The target was an SCP2 sterol-binding domain-containing protein from an Anaerolineae bacterium.

Target sequence: MAVFATSDDFYAVMQVIFDRLIADPGATKDFQSRKMIVRIKGTDPDVEIWLNGKTNPIQASIGPQPGRADLDLLLAVDLLHRILTDQESLRAAFMDGRLKVSGNVFRAMQLADLFRKIEAIYPDVMREQGYAV

Starting nanobody, numbered sequentially along the chain: QVQLQESGGGLVQAGDSLRLSCAASGRTFSSLDYGWFRQAPGKEREFVAASFRGNSYADSVKGRFTISRNNAKNTVYLQMNSLKPEDTAVYYCVAARLRYDEETGFYTPNFYWGQGTQVTVSS

Backbone model:
């Protein structure tokens, strides 16, 4: 059973997470220094989020956006959930092909800091939204 | 199977130049994408440069470092000019084999890392 039944359920959680990250300059400083635009596409449900690290503050957007990302990631939403609850490693998902990429694949390694910042608040936000984590 | 061997590290002074080399094993050299990462003491490994559909660089080294490759020698280089003490780190060569996934139009990367070479920049 998918953790999120609909894309709107996923977006509600991610919006809270992004609002908190952007409100905390220390949380996004490393990502902002990378100067890249990242698109994360999820499946089951189909979702899309954009993180623009080329602006100050960074911008986070939900749903399709015009333009091109420097790096695109593709993964199942349940896999993203397992990564953000420390049940899977980001590196392992890259190595076994469950996380796919388009763009400069070497820059994908620079996302570890951002994922750790999200991981630090994700379980709390999930519980606030009524999920068992 | 890809094996990477870095060389060219050492102790230099601020303002000096240094060239790192990364020798790759096998006949598949030209079919792989290459990059350089570095790791300072107590810090995580950070991106430095990549040769992936053109050259890209971390902002902290842009204009000072240049990645290049010699396909005939199966070697990737990192030319480091105007070195600063904050460039002190172990430098790692990395290669990526990209497998195209026709179902998604995305790539599955496999990464291969060298053992690293120490660069120390004294003031």
């Amino acid at each position: 059973m998918a953790v999120f039944a609909t894309s709107d359920d996923f977006y509600a959680v991610m919006q809270v997470i992004f609002d908190r990250l952007i409100a905390d300059p220390g949380a996004t400083k490393d990502f902002q220094s990378r100067k890249m635009i990242v698109r994360i596409k999820g499946t089951d449900p189909d979702v899309e989020i954009w993180l623009n690290g080329k602006t100050n503050p960074i911008q986070a957007s939900i749903g399709p956006q015009p333009g091109r990302a420097d790096l695109d990631l593709l993964l199942a939403v349940d896999l993203l959930h397992r990564i953000l609850t420390d049940q899977e490693s980001l590196r392992a998902a890259f190595m076994d092909g469950r996380l796919k990429v388009s763009g400069n694949v070497f820059r994908a390694m620079q996302l570890a800091d951002l994922f750790r910042k999200i991981e630090a608040i994700y379980p709390d936000v999930m519980r606030e939204q009524g999920y068992a984590v | 199977q890809v094996q990477l061997q870095e060389s060219g590290g050492g102790l230099v002074q601020a303002g000096d130049s240094l060239r790192l080399s990364c020798a790759a094993s096998g006949r598949t050299f030209s079919s792989l994408d290459y990059g350089w990462f570095r790791q300072a003491p107590g810090k995580e490994r950070e991106f430095v440069a990549a040769s992936f559909r053109g050259n890209s660089y971390a902002d902290s080294v842009k204009g000072r470092f240049t990645i290049s490759r010699n396909n005939a020698k199966n070697t990737v280089y990192l030319q480091m000019n105007s070195l600063k003490p904050e460039d002190t780190a172990v430098y790692y060569c990395v290669a990526a084999r990209l497998r195209y996934d026709e179902e998604t139009g995305f790539y599955t990367p496999n990464f291969y890392w060298g053992q690293g070479t120490q660069v120390t920049v004294s003031s």

All structures and effects described here were computed, and none was measured.

In round 1, D101E + F111R gave a far poorer predicted binder than the starting design, which remained the parent. In CDR3, Asp101 had formed a salt bridge with target Lys100, and Phe111 had rested against target Val105, Phe106 and Met109. The variant could not be placed reliably on the target. Glutamate preserves the charge of aspartate, so putting arginine into a hydrophobic patch was the likelier cause, although the mutations were not separated.

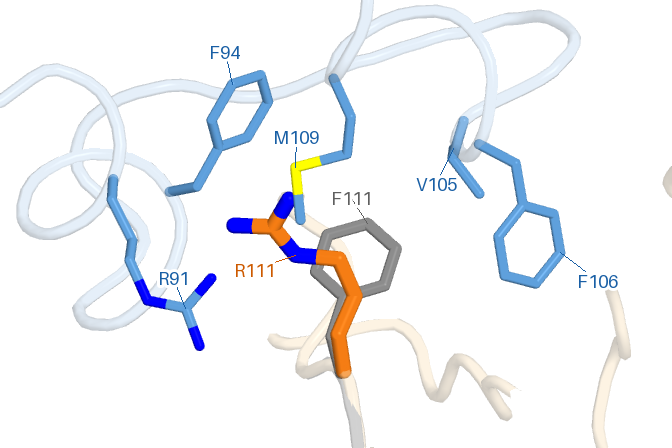
F111R, laid onto the parent's pose near target Val105, Phe106 and Met109, with the old side chain gray, the new one orange and target residues blue. Throughout, dashed lines are the polar contacts of just the one model drawn; the discussion ignores those that don't recur across predictions.

Round 2 introduced F106Y + T108S + P109A into CDR3, with a large positive predicted effect, and this variant became the parent. Binder Tyr106 kept the phenylalanine's contacts with target strand residues Asp72, Leu74, Lys100, Val101 and Ser102, giving up only Leu73. Binder Thr108 and Pro109 had touched target Gly97 and Val101, respectively, whereas Ser108 and Ala109 both met target Phe94. Binder Arg99 also gained a hydrogen bond to the backbone of target Met95. Smaller residues may have let the loop settle against that helix, but no single mutation could be credited.

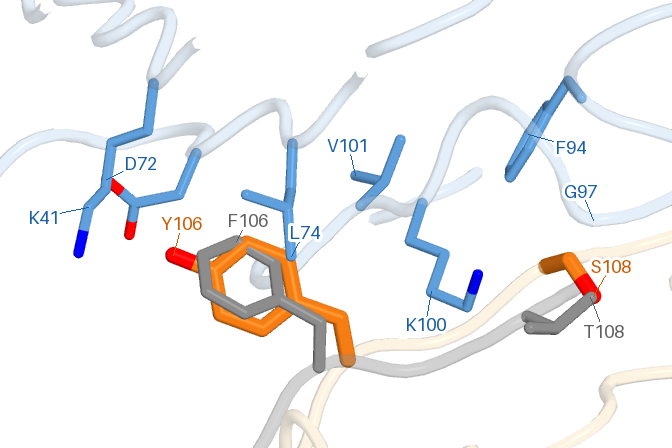
F106Y and T108S with target Asp72, Leu74, Phe94, Gly97, Lys100 and Val101.

A96D + R99D + A109Q, in round 3, ranked far worse than the parent and was dropped. These CDR3 changes put a charge where Ala96 had touched target Phe106, removed the arginine bonded to target Met95, and enlarged the residue facing target Phe94. No dependable binding mode emerged. Burying a carboxylate against an aromatic ring is usually costly, though any of the three may have contributed.

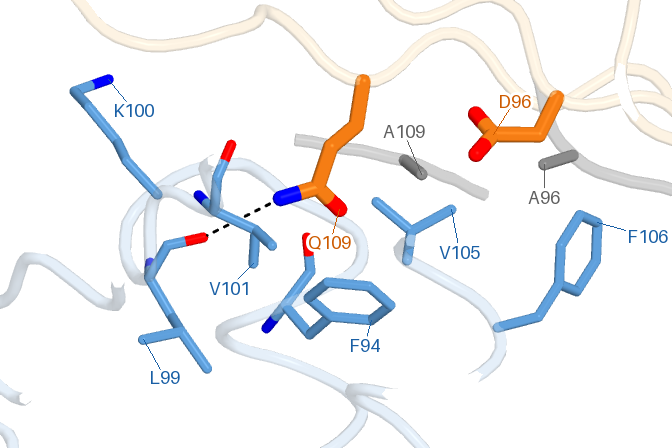
A109Q and A96D near target Phe94, Val101, Val105 and Phe106.

In round 4, T104G + A109E was expected to hurt binding and was not kept. Binder Thr104 had leaned on target Leu74, which glycine only grazed. Binder Glu109 lost the alanine's contact with target Phe94 and merely brushed Met95. Binder Arg99 lost its hydrogen bond, and binder Tyr106 left target Asp72 and Leu74. New contacts with target Val105 and the Val101 backbone apparently did not make up for this loosening of CDR3.

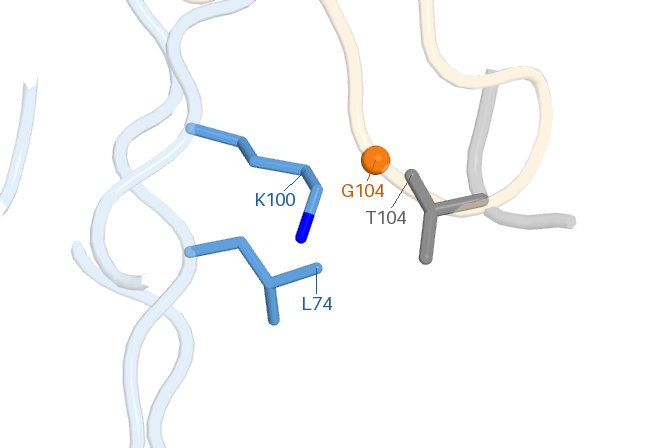
T104G beside target Leu74 and Lys100.

N110R, in round 5, left predicted binding essentially unchanged, and the parent was retained. The longer CDR3 side chain turned a marginal contact with target Met95 into a fuller one. The position thus seemed to tolerate a large, charged residue without benefiting from it.

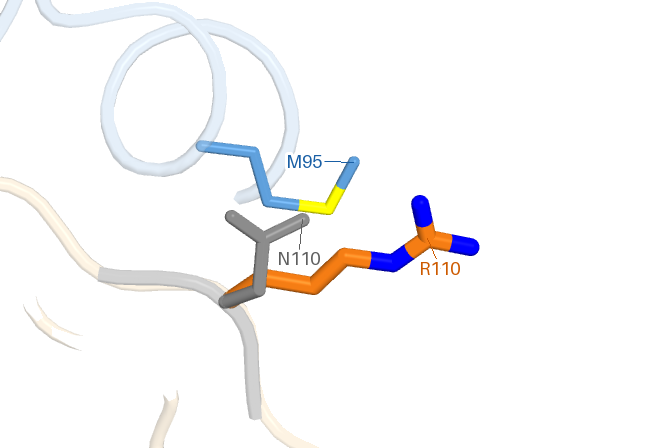
N110R beside target Met95.

Round 6 combined Y34V + D59Y + Y107G and yielded a far poorer predicted binder, which was discarded. In CDR1, residue 34 only skimmed target Phe106 before and after, while Tyr59 in CDR2 made fuller contact with target Lys35 than aspartate had. Binder Gly107 preserved the main-chain hydrogen bond to target Val101, and binder Gly105 gained one to Ser102. However, binder Asp101 and Thr104 lost their packing against target Lys100 and Leu74. Removing two tyrosines may have deprived the loops of support.

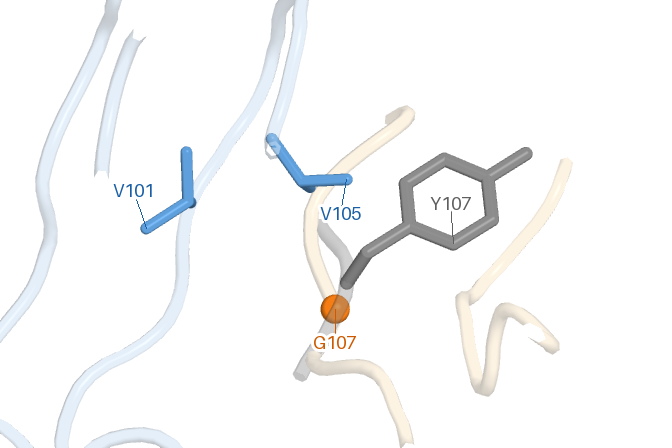
Y107G beside target Val101 and Val105.

The predicted effect of Y34W + A50L in round 7 was strongly negative, so the parent stood. Binder residue 34 stayed at the fringe of target Phe106, and Leu50 in CDR2 touched that ring as alanine had. The contacts did not explain the result, though two larger side chains could have crowded the space around the ring.

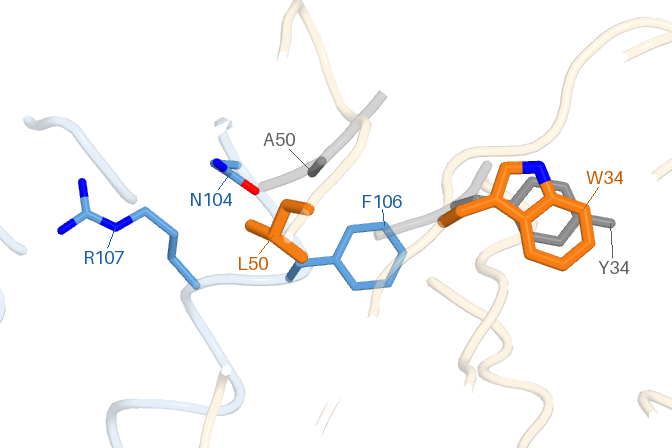
A50L and Y34W near target Asn104, Phe106 and Arg107.

In round 8, D33L + V94F ranked far worse and was rejected. Asp33 in CDR1 and Val94 at the base of CDR3 had both lined the pocket holding target Phe106, and the variant had no well-defined position on the target. Both replacements were hydrophobic, but their bulk may have taken up room that the target's ring needed.

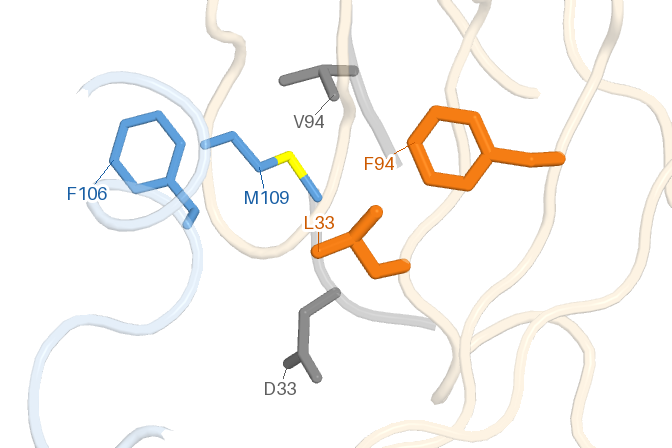
D33L and V94F near target Phe106 and Met109.

F52H + Y106V, in round 9, was predicted to diminish binding sharply and was set aside. Phe52 in CDR2 had contacted target Asn104 and Phe106, while binder Tyr106 had spread across the target's strands. The modelled complex became too uncertain to assign contacts. Histidine is more polar than phenylalanine, and valine lacks tyrosine's reach, so either contact area could have suffered.

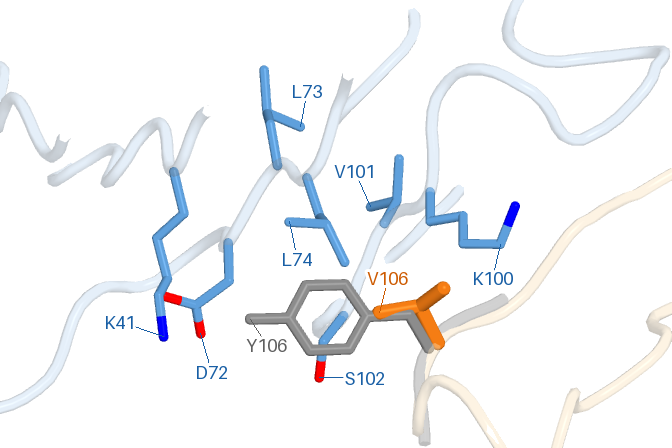
Y106V with target Asp72, Leu74, Lys100, Val101 and Ser102.

Round 10 tested A95I alone, which ranked worse and was not adopted. Both side chains at this position near the base of CDR3 made only glancing contact with target Phe106, and binder Phe52 gained a contact with target Val105. The interface offered no clear explanation, and isoleucine may instead have fitted poorly within the nanobody.

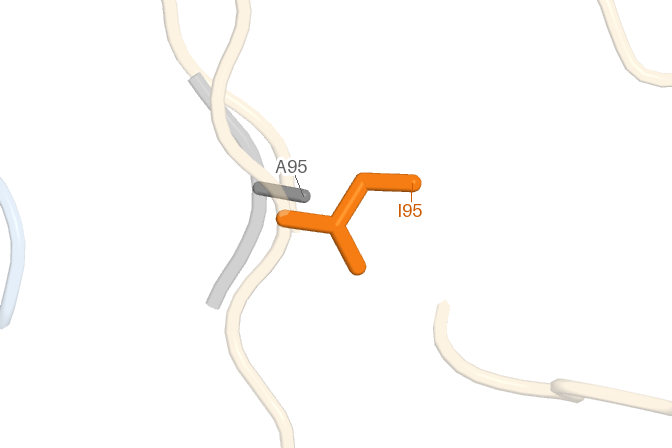
A95I, with no target residue close enough to be drawn.

In round 11, Y106W produced a far poorer predicted binder, leaving the parent in place. Tryptophan retained all of the tyrosine's partners and additionally reached target Lys41 and Leu73. Touching more of the target was therefore no guarantee of improvement. The larger ring system may have sat awkwardly on the strands, or the hydroxyl may have been missed.

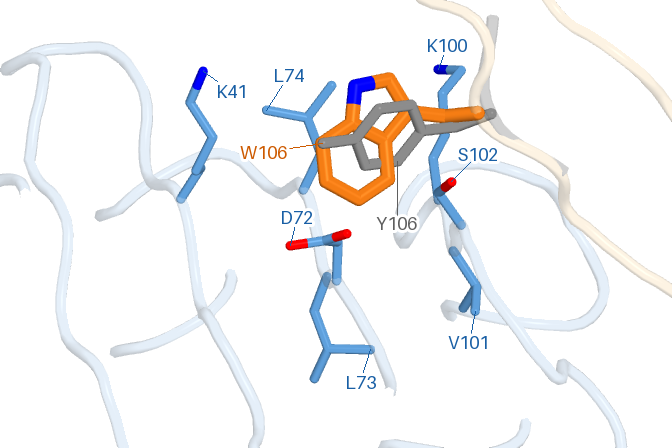
Y106W with target Lys41, Asp72, Leu73, Leu74 and Lys100.

F52M + S108R, in round 12, was expected to hurt binding considerably and was dropped. Binder Met52 still contacted target Asn104 and Phe106, but binder Arg108 lost the serine's contact with target Phe94 and only brushed Gly97. A long, charged residue probably suited this spot poorly, although losing the aromatic ring at position 52 may also have mattered.

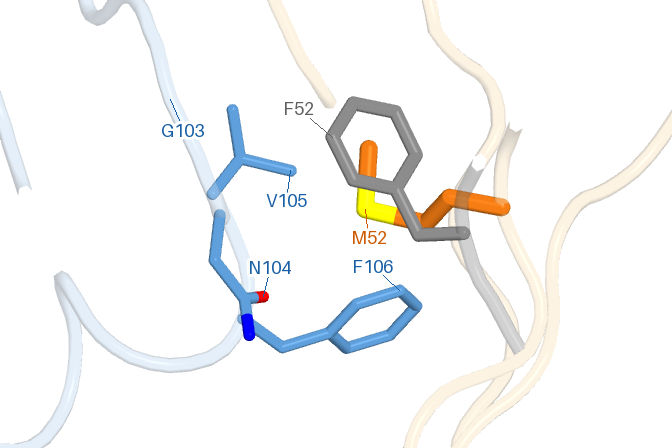
F52M near target Gly103, Asn104, Val105 and Phe106.

Round 13, Y34S + S108T, also ranked far worse, and the parent was kept. Binder residue 34 remained peripheral to target Phe106. The restored binder Thr108 met target Gly97 and Lys100 instead of Phe94, and the hydrogen bond from binder Arg99 to target Met95 disappeared. This partly reversed the rearrangement of round 2, suggesting that one methyl group could shift the loop, though the loss of Tyr34 confounded the comparison.

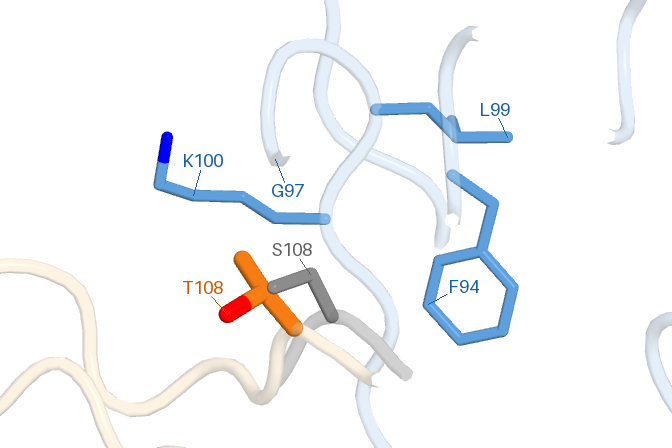
S108T with target Phe94, Gly97, Leu99 and Lys100.

In round 14, D33S + Y100L was predicted to boost binding and became the new parent. Binder Ser33 touched target Phe106 as aspartate had, and CDR3 residue 100 had no consistent target partner as either tyrosine or leucine. The contacts alone did not account for the gain. A small, neutral residue is plausibly easier to bury beside an aromatic ring than a carboxylate, but an indirect effect of Leu100 could not be excluded.

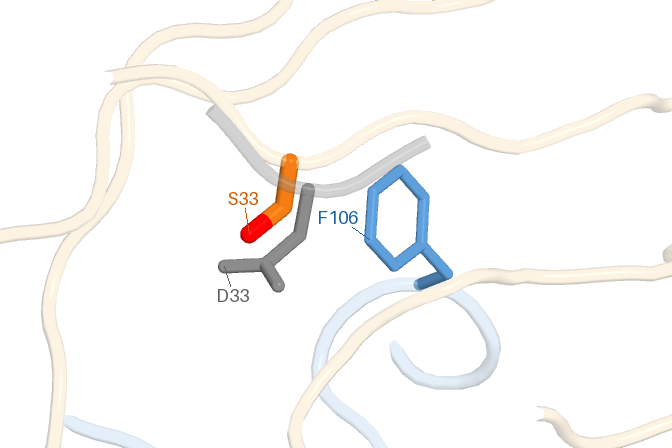
D33S beside target Phe106.

Y106E, in round 15, had a large negative predicted effect and was discarded. Glutamate kept contact with target Leu74, Val101 and Ser102 but lost Asp72 and Lys100. It offered no flat face to the strands, and its charge may have been repelled by target Asp72. Together with the valine and tryptophan variants, this suggested a preference for an aromatic ring of moderate size.

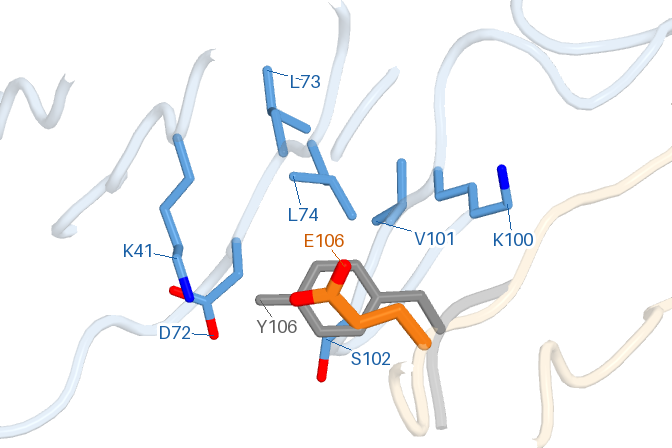
Y106E with target Asp72, Leu74, Lys100, Val101 and Ser102.

In round 16, F52L + S56H + S108T gave a poorer predicted binder and was not carried forward. Binder Leu52 kept contact with target Phe106 and added Asn104, but His56 in CDR2 lost the serine's hydrogen bond to Asn104. Binder Thr108 again faced target Gly97 rather than Phe94. In the framework, Glu44 lost a salt bridge with target Arg116, and Phe47 lost its packing and backbone hydrogen bond with target Gln110. These distant losses hinted that the whole nanobody had shifted.

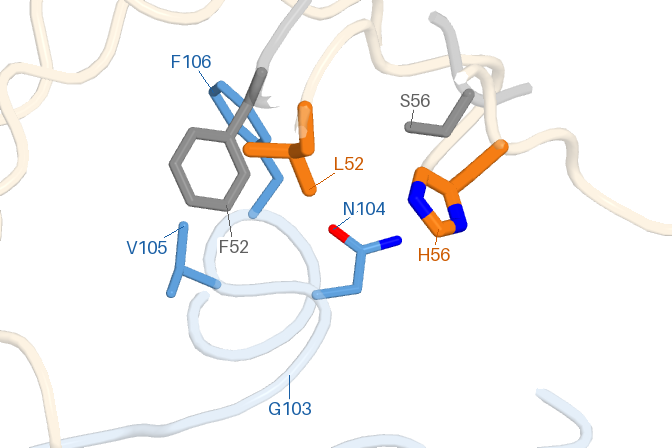
F52L and S56H near target Gly103, Asn104, Val105 and Phe106.

Round 17 introduced L98V, which ranked better and replaced the parent. Leu98 in CDR3 had pressed against target Val105, whereas the shorter valine scarcely reached it, and binder Phe111 gained contact with Val105. Trimming one side chain may have allowed the aromatic residue to fit more closely against the target.

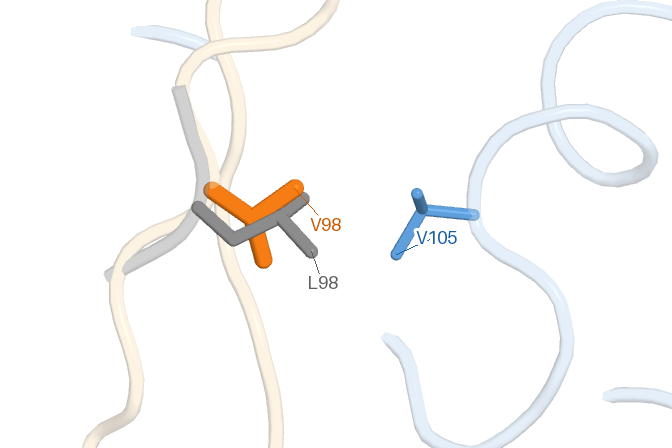
L98V beside target Val105.

The round 17 variant was the best design overall. It carried D33S + L98V + Y100L + F106Y + T108S + P109A and was a far better predicted binder than the starting nanobody, with a confidently modelled interface.

Final sequence: QVQLQESGGGLVQAGDSLRLSCAASGRTFSSLSYGWFRQAPGKEREFVAASFRGNSYADSVKGRFTISRNNAKNTVYLQMNSLKPEDTAVYYCVAARVRLDEETGYYSANFYWGQGTQVTVSS

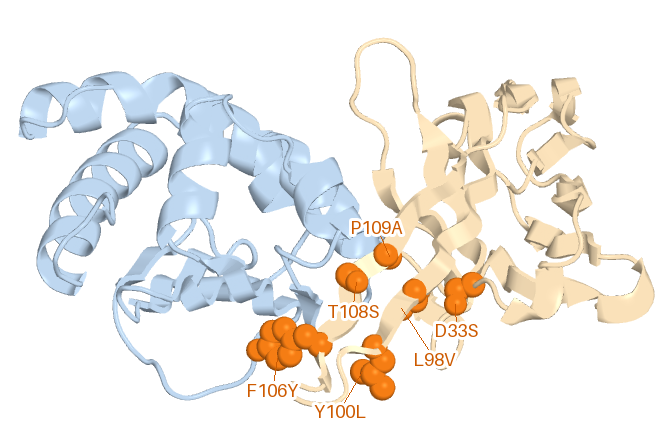
The whole final complex, with the target pale blue, the binder pale orange and side chains that differ from the start as orange spheres.

The predictions favored a binder that enclosed target Phe106, using small residues at positions 33, 50, 94 and 96 and phenylalanines at 37, 47, 52 and 111. Binder Phe37, Phe111 and Trp113 also covered target Met109, and valine was preferred to leucine at binder position 98, near target Val105. On the target's strands, the favored arrangement was binder Tyr106 lying across Asp72, Leu74 and Lys100 to Ser102, with the next binder residue hydrogen-bonding to the Val101 backbone. Small residues at binder positions 108 and 109 suited target Phe94. Polar contacts completed the modelled interface, linking binder Arg99, Ser56, Glu44 and Glu46 to the target's Met95 backbone, Asn104, Arg116 and Arg34, respectively.

The predictions disfavored tryptophan or glutamate at binder position 106 and isoleucine at 95. Variants that added bulk or charge around target Phe106 or Phe94, or replaced binder Tyr34 or Phe52, also ranked worse, although those mutations were only tested in combination. Overall, the predictions favored a close fit around the target's hydrophobic side chains over larger residues that simply touched more of its surface.